# A minibinder on the strand face of Immunity protein 53

The binder, a helical chain of 68 residues, covered a face of Immunity protein 53 where strands carry tryptophans, aliphatic side chains and glutamates, bordered by largely polar loops. All structures and binding outcomes here were computed, and none was measured.

Target sequence: MTTEFWIEKGWGESVDNATIEDTNVAIEEIIKISKEHGTFWVGHNDKEYVLEIHKDLDLFLIYGENQDKKIQTKFVNWDECRHFLEMYFSKDFLGLKEQIKLKAFSNS

Starting binder: MTEMERVVLLGREVAKDEGKPEFLELLKDKVIARQFLAAVRRMGAETPEEIKAVLAEFLNRQLRRRQQ

Folding the sequences together gives this model.
Amino acid sequence: MTTEFWIEKGWGESVDNATIEDTNVAIEEIIKISKEHGTFWVGHNDKEYVLEIHKDLDLFLIYGENQDKKIQTKFVNWDECRHFLEMYFSKDFLGLKEQIKLKAFSNS
Amino acid sequence: MTEMERVVLLGREVAKDEGKPEFLELLKDKVIARQFLAAVRRMGAETPEEIKAVLAEFLNRQLRRRQQ
Repeated sequence: MTTEFWIEKGWGESVDNATIEDTNVAIEEIIKISKEHGTFWVGHNDKEYVLEIHKDLDLFLIYGENQDKKIQTKFVNWDECRHFLEMYFSKDFLGLKEQIKLKAFSNS
Repeated sequence: MTEMERVVLLGREVAKDEGKPEFLELLKDKVIARQFLAAVRRMGAETPEEIKAVLAEFLNRQLRRRQQ
């Protein structure tokens, strides 16, 4: 099946034509690997938005020309991360921005 | 020279070597730059030749995604 999404992993091979199920695999993998390589990215072939996800539970939504703008939050567990990923795969980027900003504000 | 700066410099050499000026635009992308560094570290690439090989494969993959 061909999709518009991709995954890049700091510890392993990239995934083209990615699905939400591939992100569940990435989460299971990142839990087991060292922090040194513990980053993965989820992106779209035609949209500027990229999620950058860290083993220490930091999440960044990155966008803009040259990917120079970002918003960030910290999630509390991998189920919350899956919720953000579901929004990404639904292409709900405005909702995703709002949820990340709202959570960052609540944590301050 | 930082590791990131060296990787970016070598990426520009790859653009020249492959005759692909579009790689120079990709190299401005800060996510691509972080992904490079992660790939270089994962592969244990240390010499300029090793690093350029990792970058060439990576840049060609990024270009293919954008042309889909």

Binder helix 3 lay across the target's W41, E52 and I62, while helix 4 met its W6, E8 and D16. Each trial mutated the template, meaning the best design so far, and mutations were carried forward only where stated.

## Helix 3 and the arginines of helix 4

Trial 1 changed K to P at position 30 and R to K at position 34. Predicted affinity was greatly reduced. In helix 3, K30 had made a backbone hydrogen bond with target N66 and rested against D68, while R34 formed a salt bridge with target E52. The variant could not be placed reliably, and neither mutation could be blamed alone.

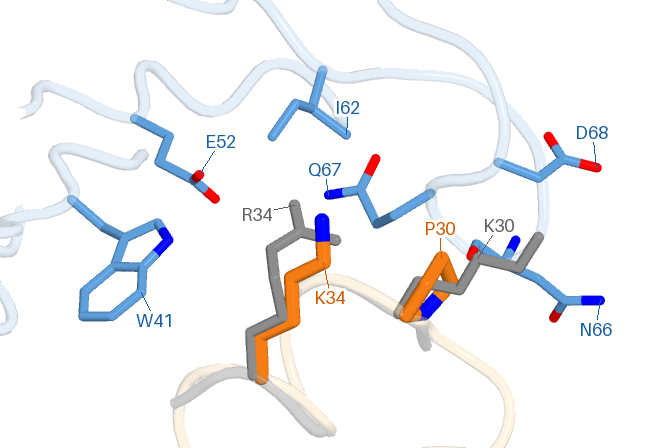
K to P at position 30 and R to K at position 34 on the earlier pose, with old side chains gray, new ones orange and target residues, including E52, N66 and D68, blue. Each close-up shows one of several predicted models, with close polar atoms joined by dashes; a bond that most other predictions lack is treated as absent in the text.

Trial 2, R to Q at position 65, left modelled binding about level with the template. The helix 4 arginine had lain against target W6 and paired with E8 and D16. Neutral glutamine cannot form salt bridges, and it met target D68 in a different pose, which may have offset the loss.

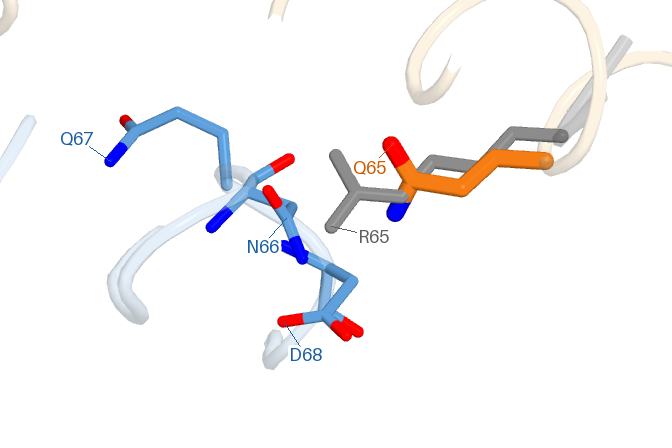
R to Q at position 65 in the new pose, near target N66, Q67 and D68.

Trial 3 checked R to M at position 41 and R to Y at position 61 in silico, and the pair looked like a downgrade. Binder R41 had only grazed target H37, but R61 had a salt bridge to E8 and a hydrogen bond to S14. In a changed pose, M41 met target D46, and Y61 lay against target N66 and hydrogen-bonded to D68. Losing the R61 contacts was a plausible cost, though it was not isolated.

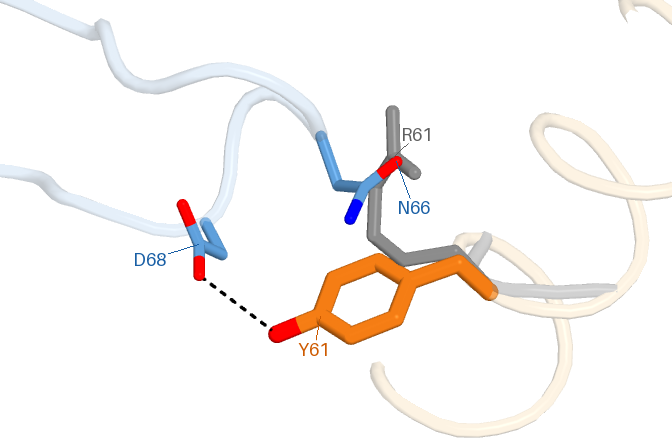
R to Y at position 61 in the new pose, with target N66 and D68.

In trial 4, predicted affinity after R to S at position 65 was essentially unchanged. The binder again shifted, and the short serine only brushed target D68 in place of arginine's contacts with W6, E8 and D16. This template apparently had comparable poses that did not need the arginine.

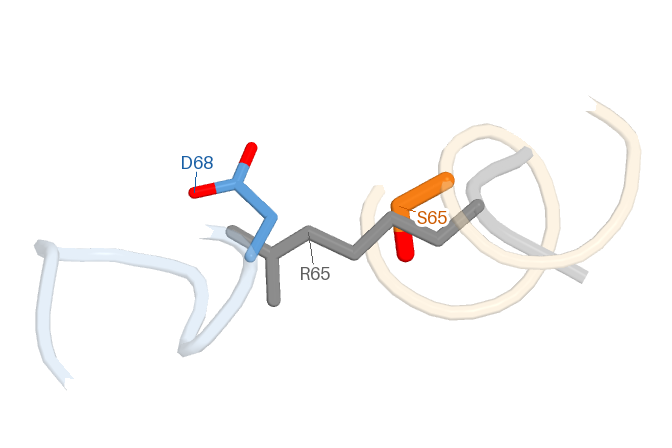
R to S at position 65 in the new pose, beside target D68.

## The strand face and its rim

Trial 5, Q to M at position 35, raised modelled binding over the template. The helix 3 glutamine had rested on target E8 and W41, and methionine kept both while also reaching W6. A flexible, nonpolar side chain probably suited the tryptophan rings better than an amide did. This variant became the template.

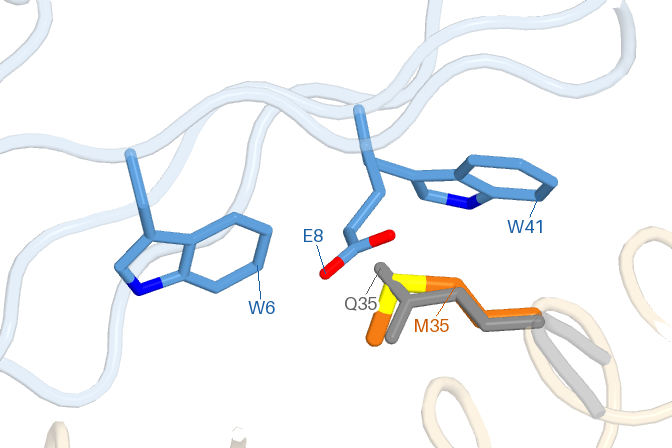
Q to M at position 35, among target W6, E8 and W41.

Trial 6 tested K to T at position 28 and Q to N at position 62, a downgrade in the prediction. In helix 2, K28 had skimmed target N66, and threonine found no lasting partner. In helix 4, Q62 had hydrogen-bonded to target E8, whereas asparagine only brushed N66 and Q67 in an altered pose. The shorter amide may have been unable to reach E8, although the mutations were not separated.

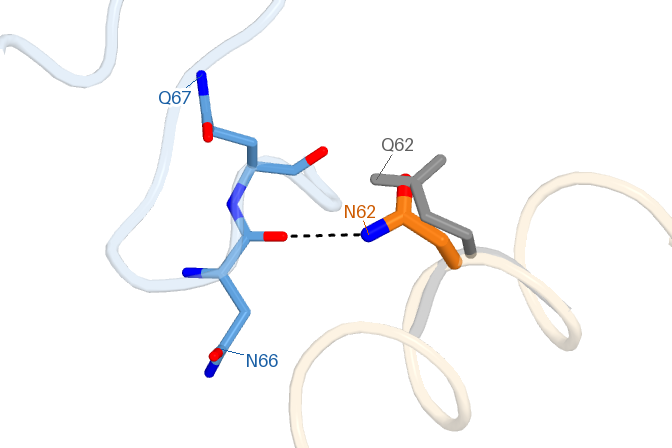
Q to N at position 62 in the new pose, near target N66 and Q67.

In trial 7, expected affinity after V to H at position 31 fell sharply. This helix 3 valine had nestled against target V50, I62 and Q67, and with histidine no dependable pose emerged. A larger, polar ring probably fitted poorly on that mostly aliphatic patch.

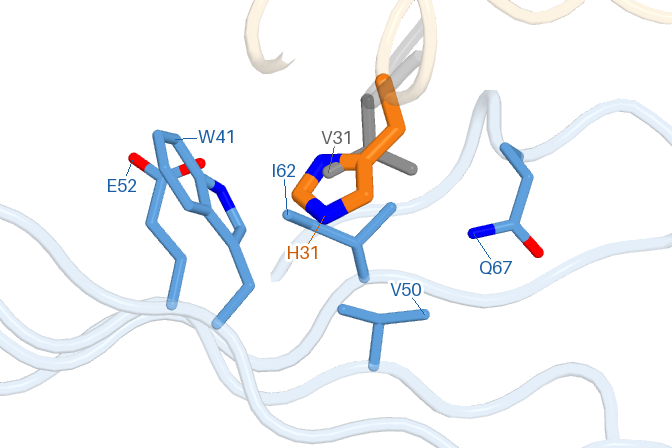
V to H at position 31, with target V50, I62 and Q67.

Trial 8, R to A at position 66 and Q to E at position 68, left predicted binding flat. At the binder's C-terminus, R66 had lightly touched target N45 and Q67, and Q68 had hydrogen-bonded to N45. Neither replacement held a contact, and the pose changed, suggesting that this template depended little on those interactions.

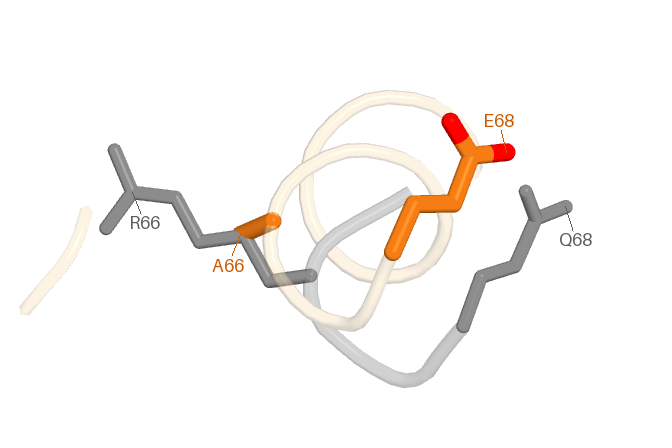
R to A at position 66 and Q to E at position 68 in the new pose, with no target residue close enough to draw.

Trial 9 checked D to Q at position 29 in silico, and it looked like a wash. The aspartate, in the loop before helix 3, had leaned on target N66 and Q67, while glutamine kept only Q67. Binder Q62 also lost its hydrogen bond to target E8, so that bond seemed dispensable here.

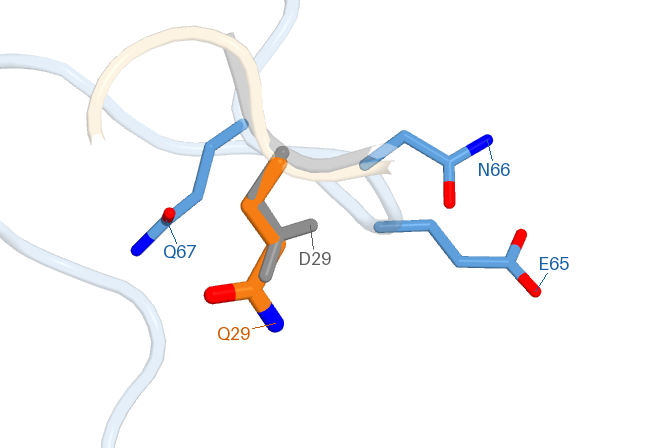
D to Q at position 29, beside target E65, N66 and Q67.

## The aliphatic patch and the tryptophans

In trial 10, computed affinity after V to Q at position 31 was much reduced. Glutamine retained target I62 and Q67 and added a hydrogen bond to E52, but contact with V50 disappeared, as did the bond from binder Q62 to target E8. The new polar contact apparently could not replace valine's close hydrophobic fit.

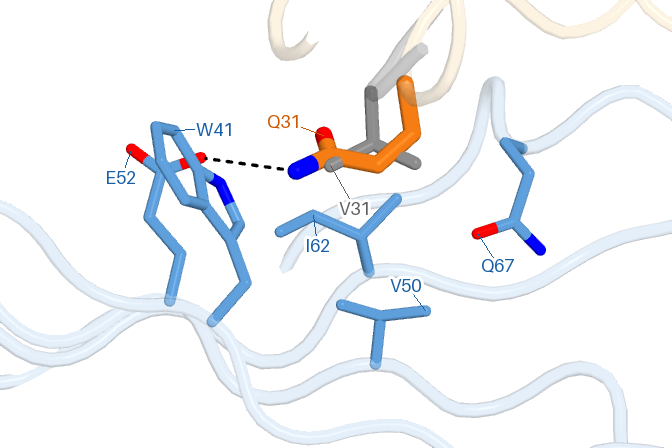
V to Q at position 31, with target V50, E52, I62 and Q67.

Trial 11, R to T at position 42 and R to A at position 61, lowered predicted binding. R42 in helix 3 had lain along target W11 and G12, hydrogen-bonding to the G12 backbone, while R61 held target E8 and S14. The binder moved, leaving T42 faintly touching target D46 and K47, and A61 against target N66 and D68. Losing either long, charged side chain could have been responsible.

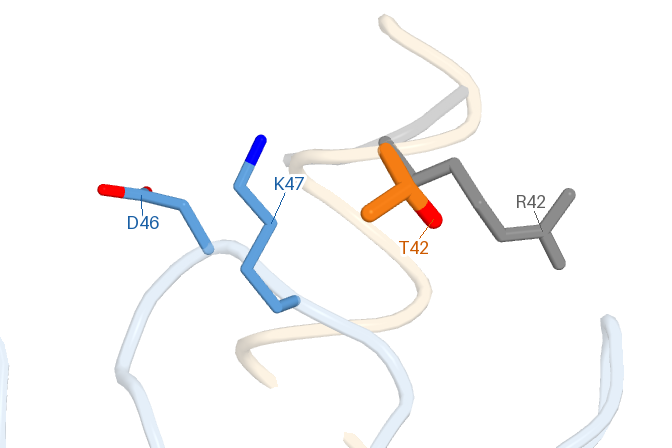
R to T at position 42 in the new pose, near target D46 and K47.

Trial 12 tested V to E at position 31, which was computed to be a severe downgrade. Valine's fit against target V50, I62 and Q67 gave way to a complex too uncertain to interpret. Burying a carboxylate on a nonpolar patch, close to target E52, would probably be costly.

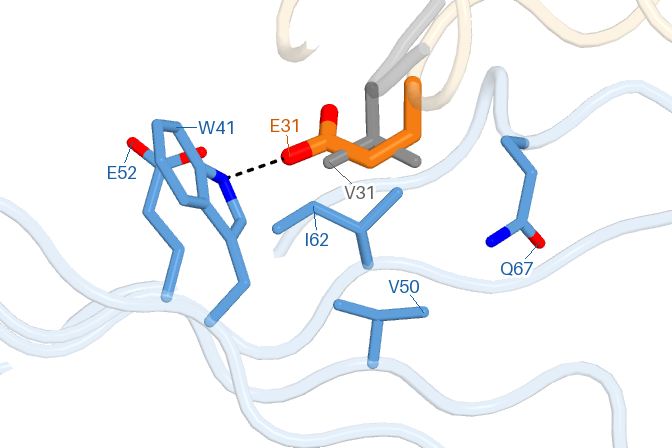
V to E at position 31, amid target V50, E52 and I62.

In trial 13, predicted affinity after M to R at position 35 dropped steeply. Methionine had spanned target W6, E8 and W41, and the arginine variant had no trustworthy placement. Although arginine can pair with glutamate and stack on tryptophan, its bulk and charge seemed to suit this site less than either methionine or glutamine.

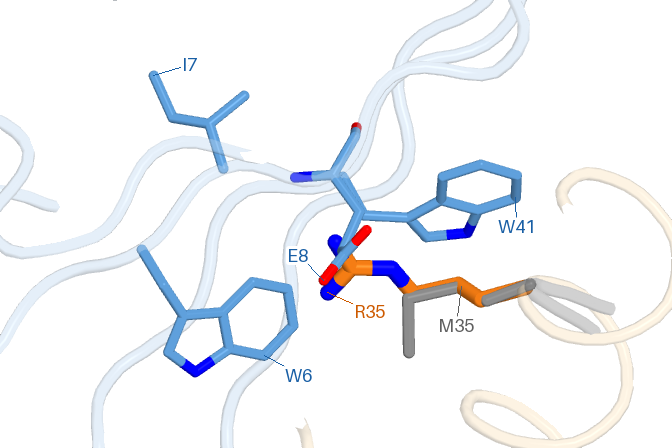
M to R at position 35 on the earlier pose, with target W6, E8 and W41.

## Helix 3 and its entry loop

Trial 14, F to G at position 36, put modelled binding far above the template. Neither residue at this helix 3 position kept a contact with the target, although binder R65 gained close contact with target E8. The contacts did not explain so large an effect; removing the ring may have let the binder's helices settle differently. The variant became the template.

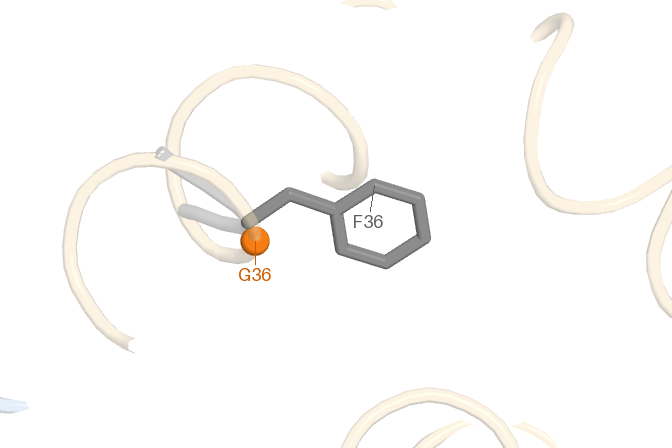
F to G at position 36, with no target residue near enough to show.

Trial 15 checked D to S at position 29 and K to P at position 30 in silico, and the pair looked like an upgrade. Serine stayed against target Q67 and added a hydrogen bond to it. Proline kept the contact with target D68 but lost the backbone bond to N66. Elsewhere, binder R66 gained a hydrogen bond to target Q67, binder R34 came near the like charge of target K70, and binder R65 lay less snugly on target E8.

Serine often caps a helix and proline fits its first turn, so the pair may have steadied helix 3, though neither could be credited alone. Both entered the template.

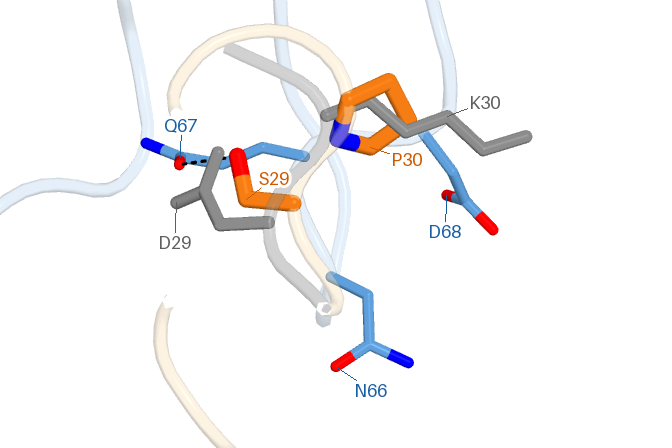
D to S at position 29 and K to P at position 30, beside target N66, Q67 and D68.

## The salt bridges to the target's acidic residues

In trial 16, expected affinity after R to S at position 65 was greatly reduced. Arginine's contact with target W6 and its salt bridges to E8 and D16 were lost, and in a different pose serine touched target N66 and hydrogen-bonded to D68. The same mutation had been neutral in trial 4. Perhaps the template had improved enough that an alternative pose could no longer match it.

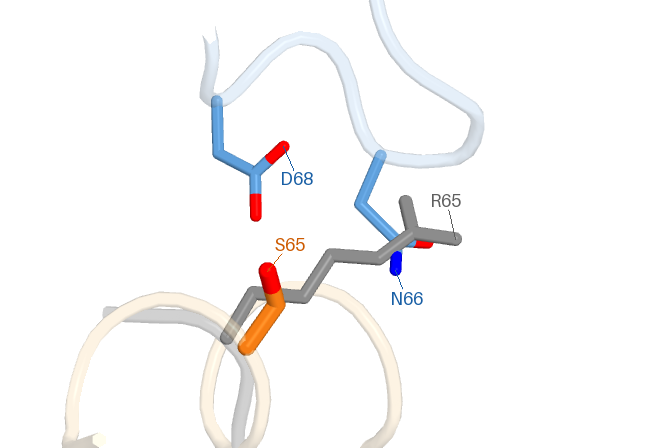
R to S at position 65 in the new pose, with target N66 and D68.

Trial 17, R to K at position 34, left predicted binding about flat. Lysine preserved the salt bridge to target E52, lay against W41 and E52, and no longer sat close to K70. Either positive side chain seemed adequate. Both mutations of trial 1 had thus been tolerated in a later background, suggesting that their effect depended on the surrounding sequence.

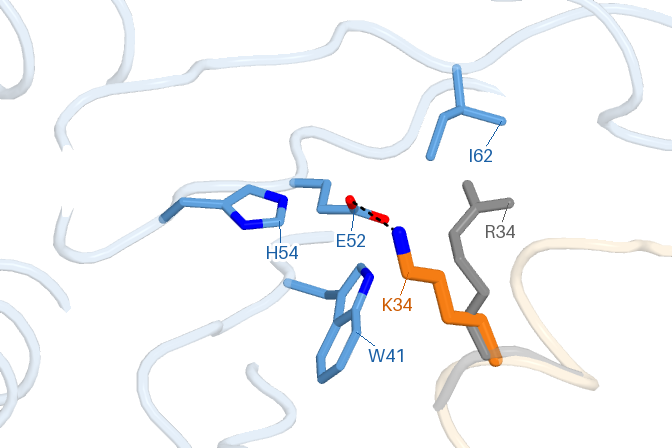
R to K at position 34, with target W41, E52, H54 and I62.

Trial 18 tested R to E at position 41 and R to I at position 65, a downgrade as modelled. Position 41 only skimmed target H37 before and after. Isoleucine rested on target T3, W6 and N45 but could not keep the salt bridges to E8 and D16. Binder R61 gained a salt bridge to target D16 and lost its bond to S14, binder Q68 reached target T2 and the T3 backbone, and binder R66 lost its bond to target Q67. The new contacts apparently fell short of the old, though E41 may also have contributed.

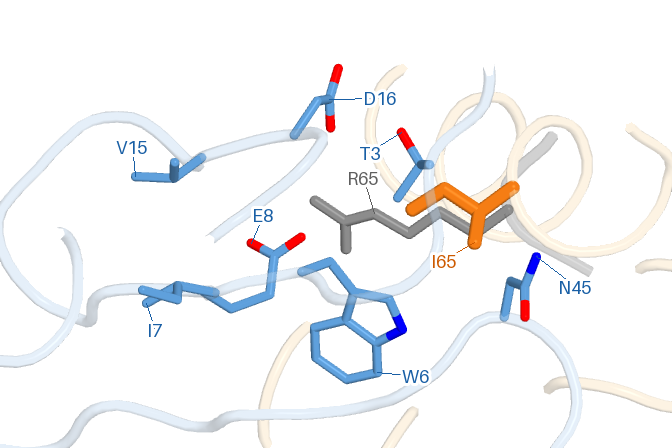
R to I at position 65, among target T3, W6, E8, D16 and N45.

## The whole interface

The best design was that of trial 15, predicted to bind far better than the start. It carried D to S at position 29, K to P at position 30, Q to M at position 35 and F to G at position 36, and its interface was modelled with confidence.

Final binder: MTEMERVVLLGREVAKDEGKPEFLELLKSPVIARMGLAAVRRMGAETPEEIKAVLAEFLNRQLRRRQQ

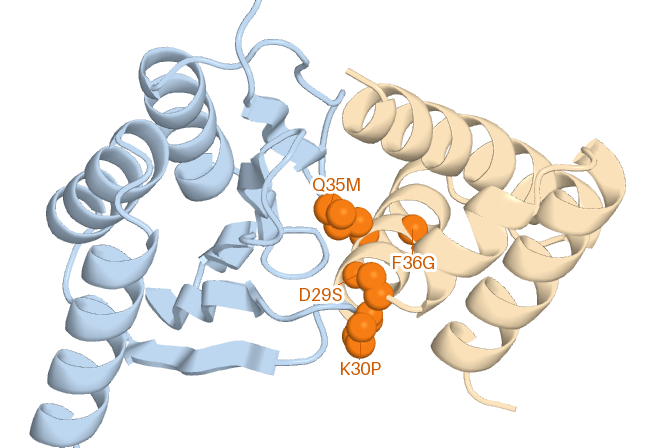
The final complex, with the target pale blue, the binder pale orange and side chains that differ from the start as orange spheres.

The predictions favored a nonpolar center on binder helix 3: a compact valine at position 31 against target V50 and I62, and methionine at 35 against target W6 and W41, with the unvaried A38 alongside. Around it they favored positive side chains, with arginine or lysine at 34 for target E52 and arginine at 65 for E8 and D16. Arginines at 61, for target E8 and S14, and at 42, for the W11 loop, also seemed worth keeping, although they were only changed in pairs. Serine 29 and proline 30 were favored together beside the target's Q67 loop, and glycine at 36 was strongly favored without a contact of its own.

The predictions argued against larger polar or charged residues at position 31, arginine at 35, and giving up the helix 4 salt bridges once the rest of the interface had improved.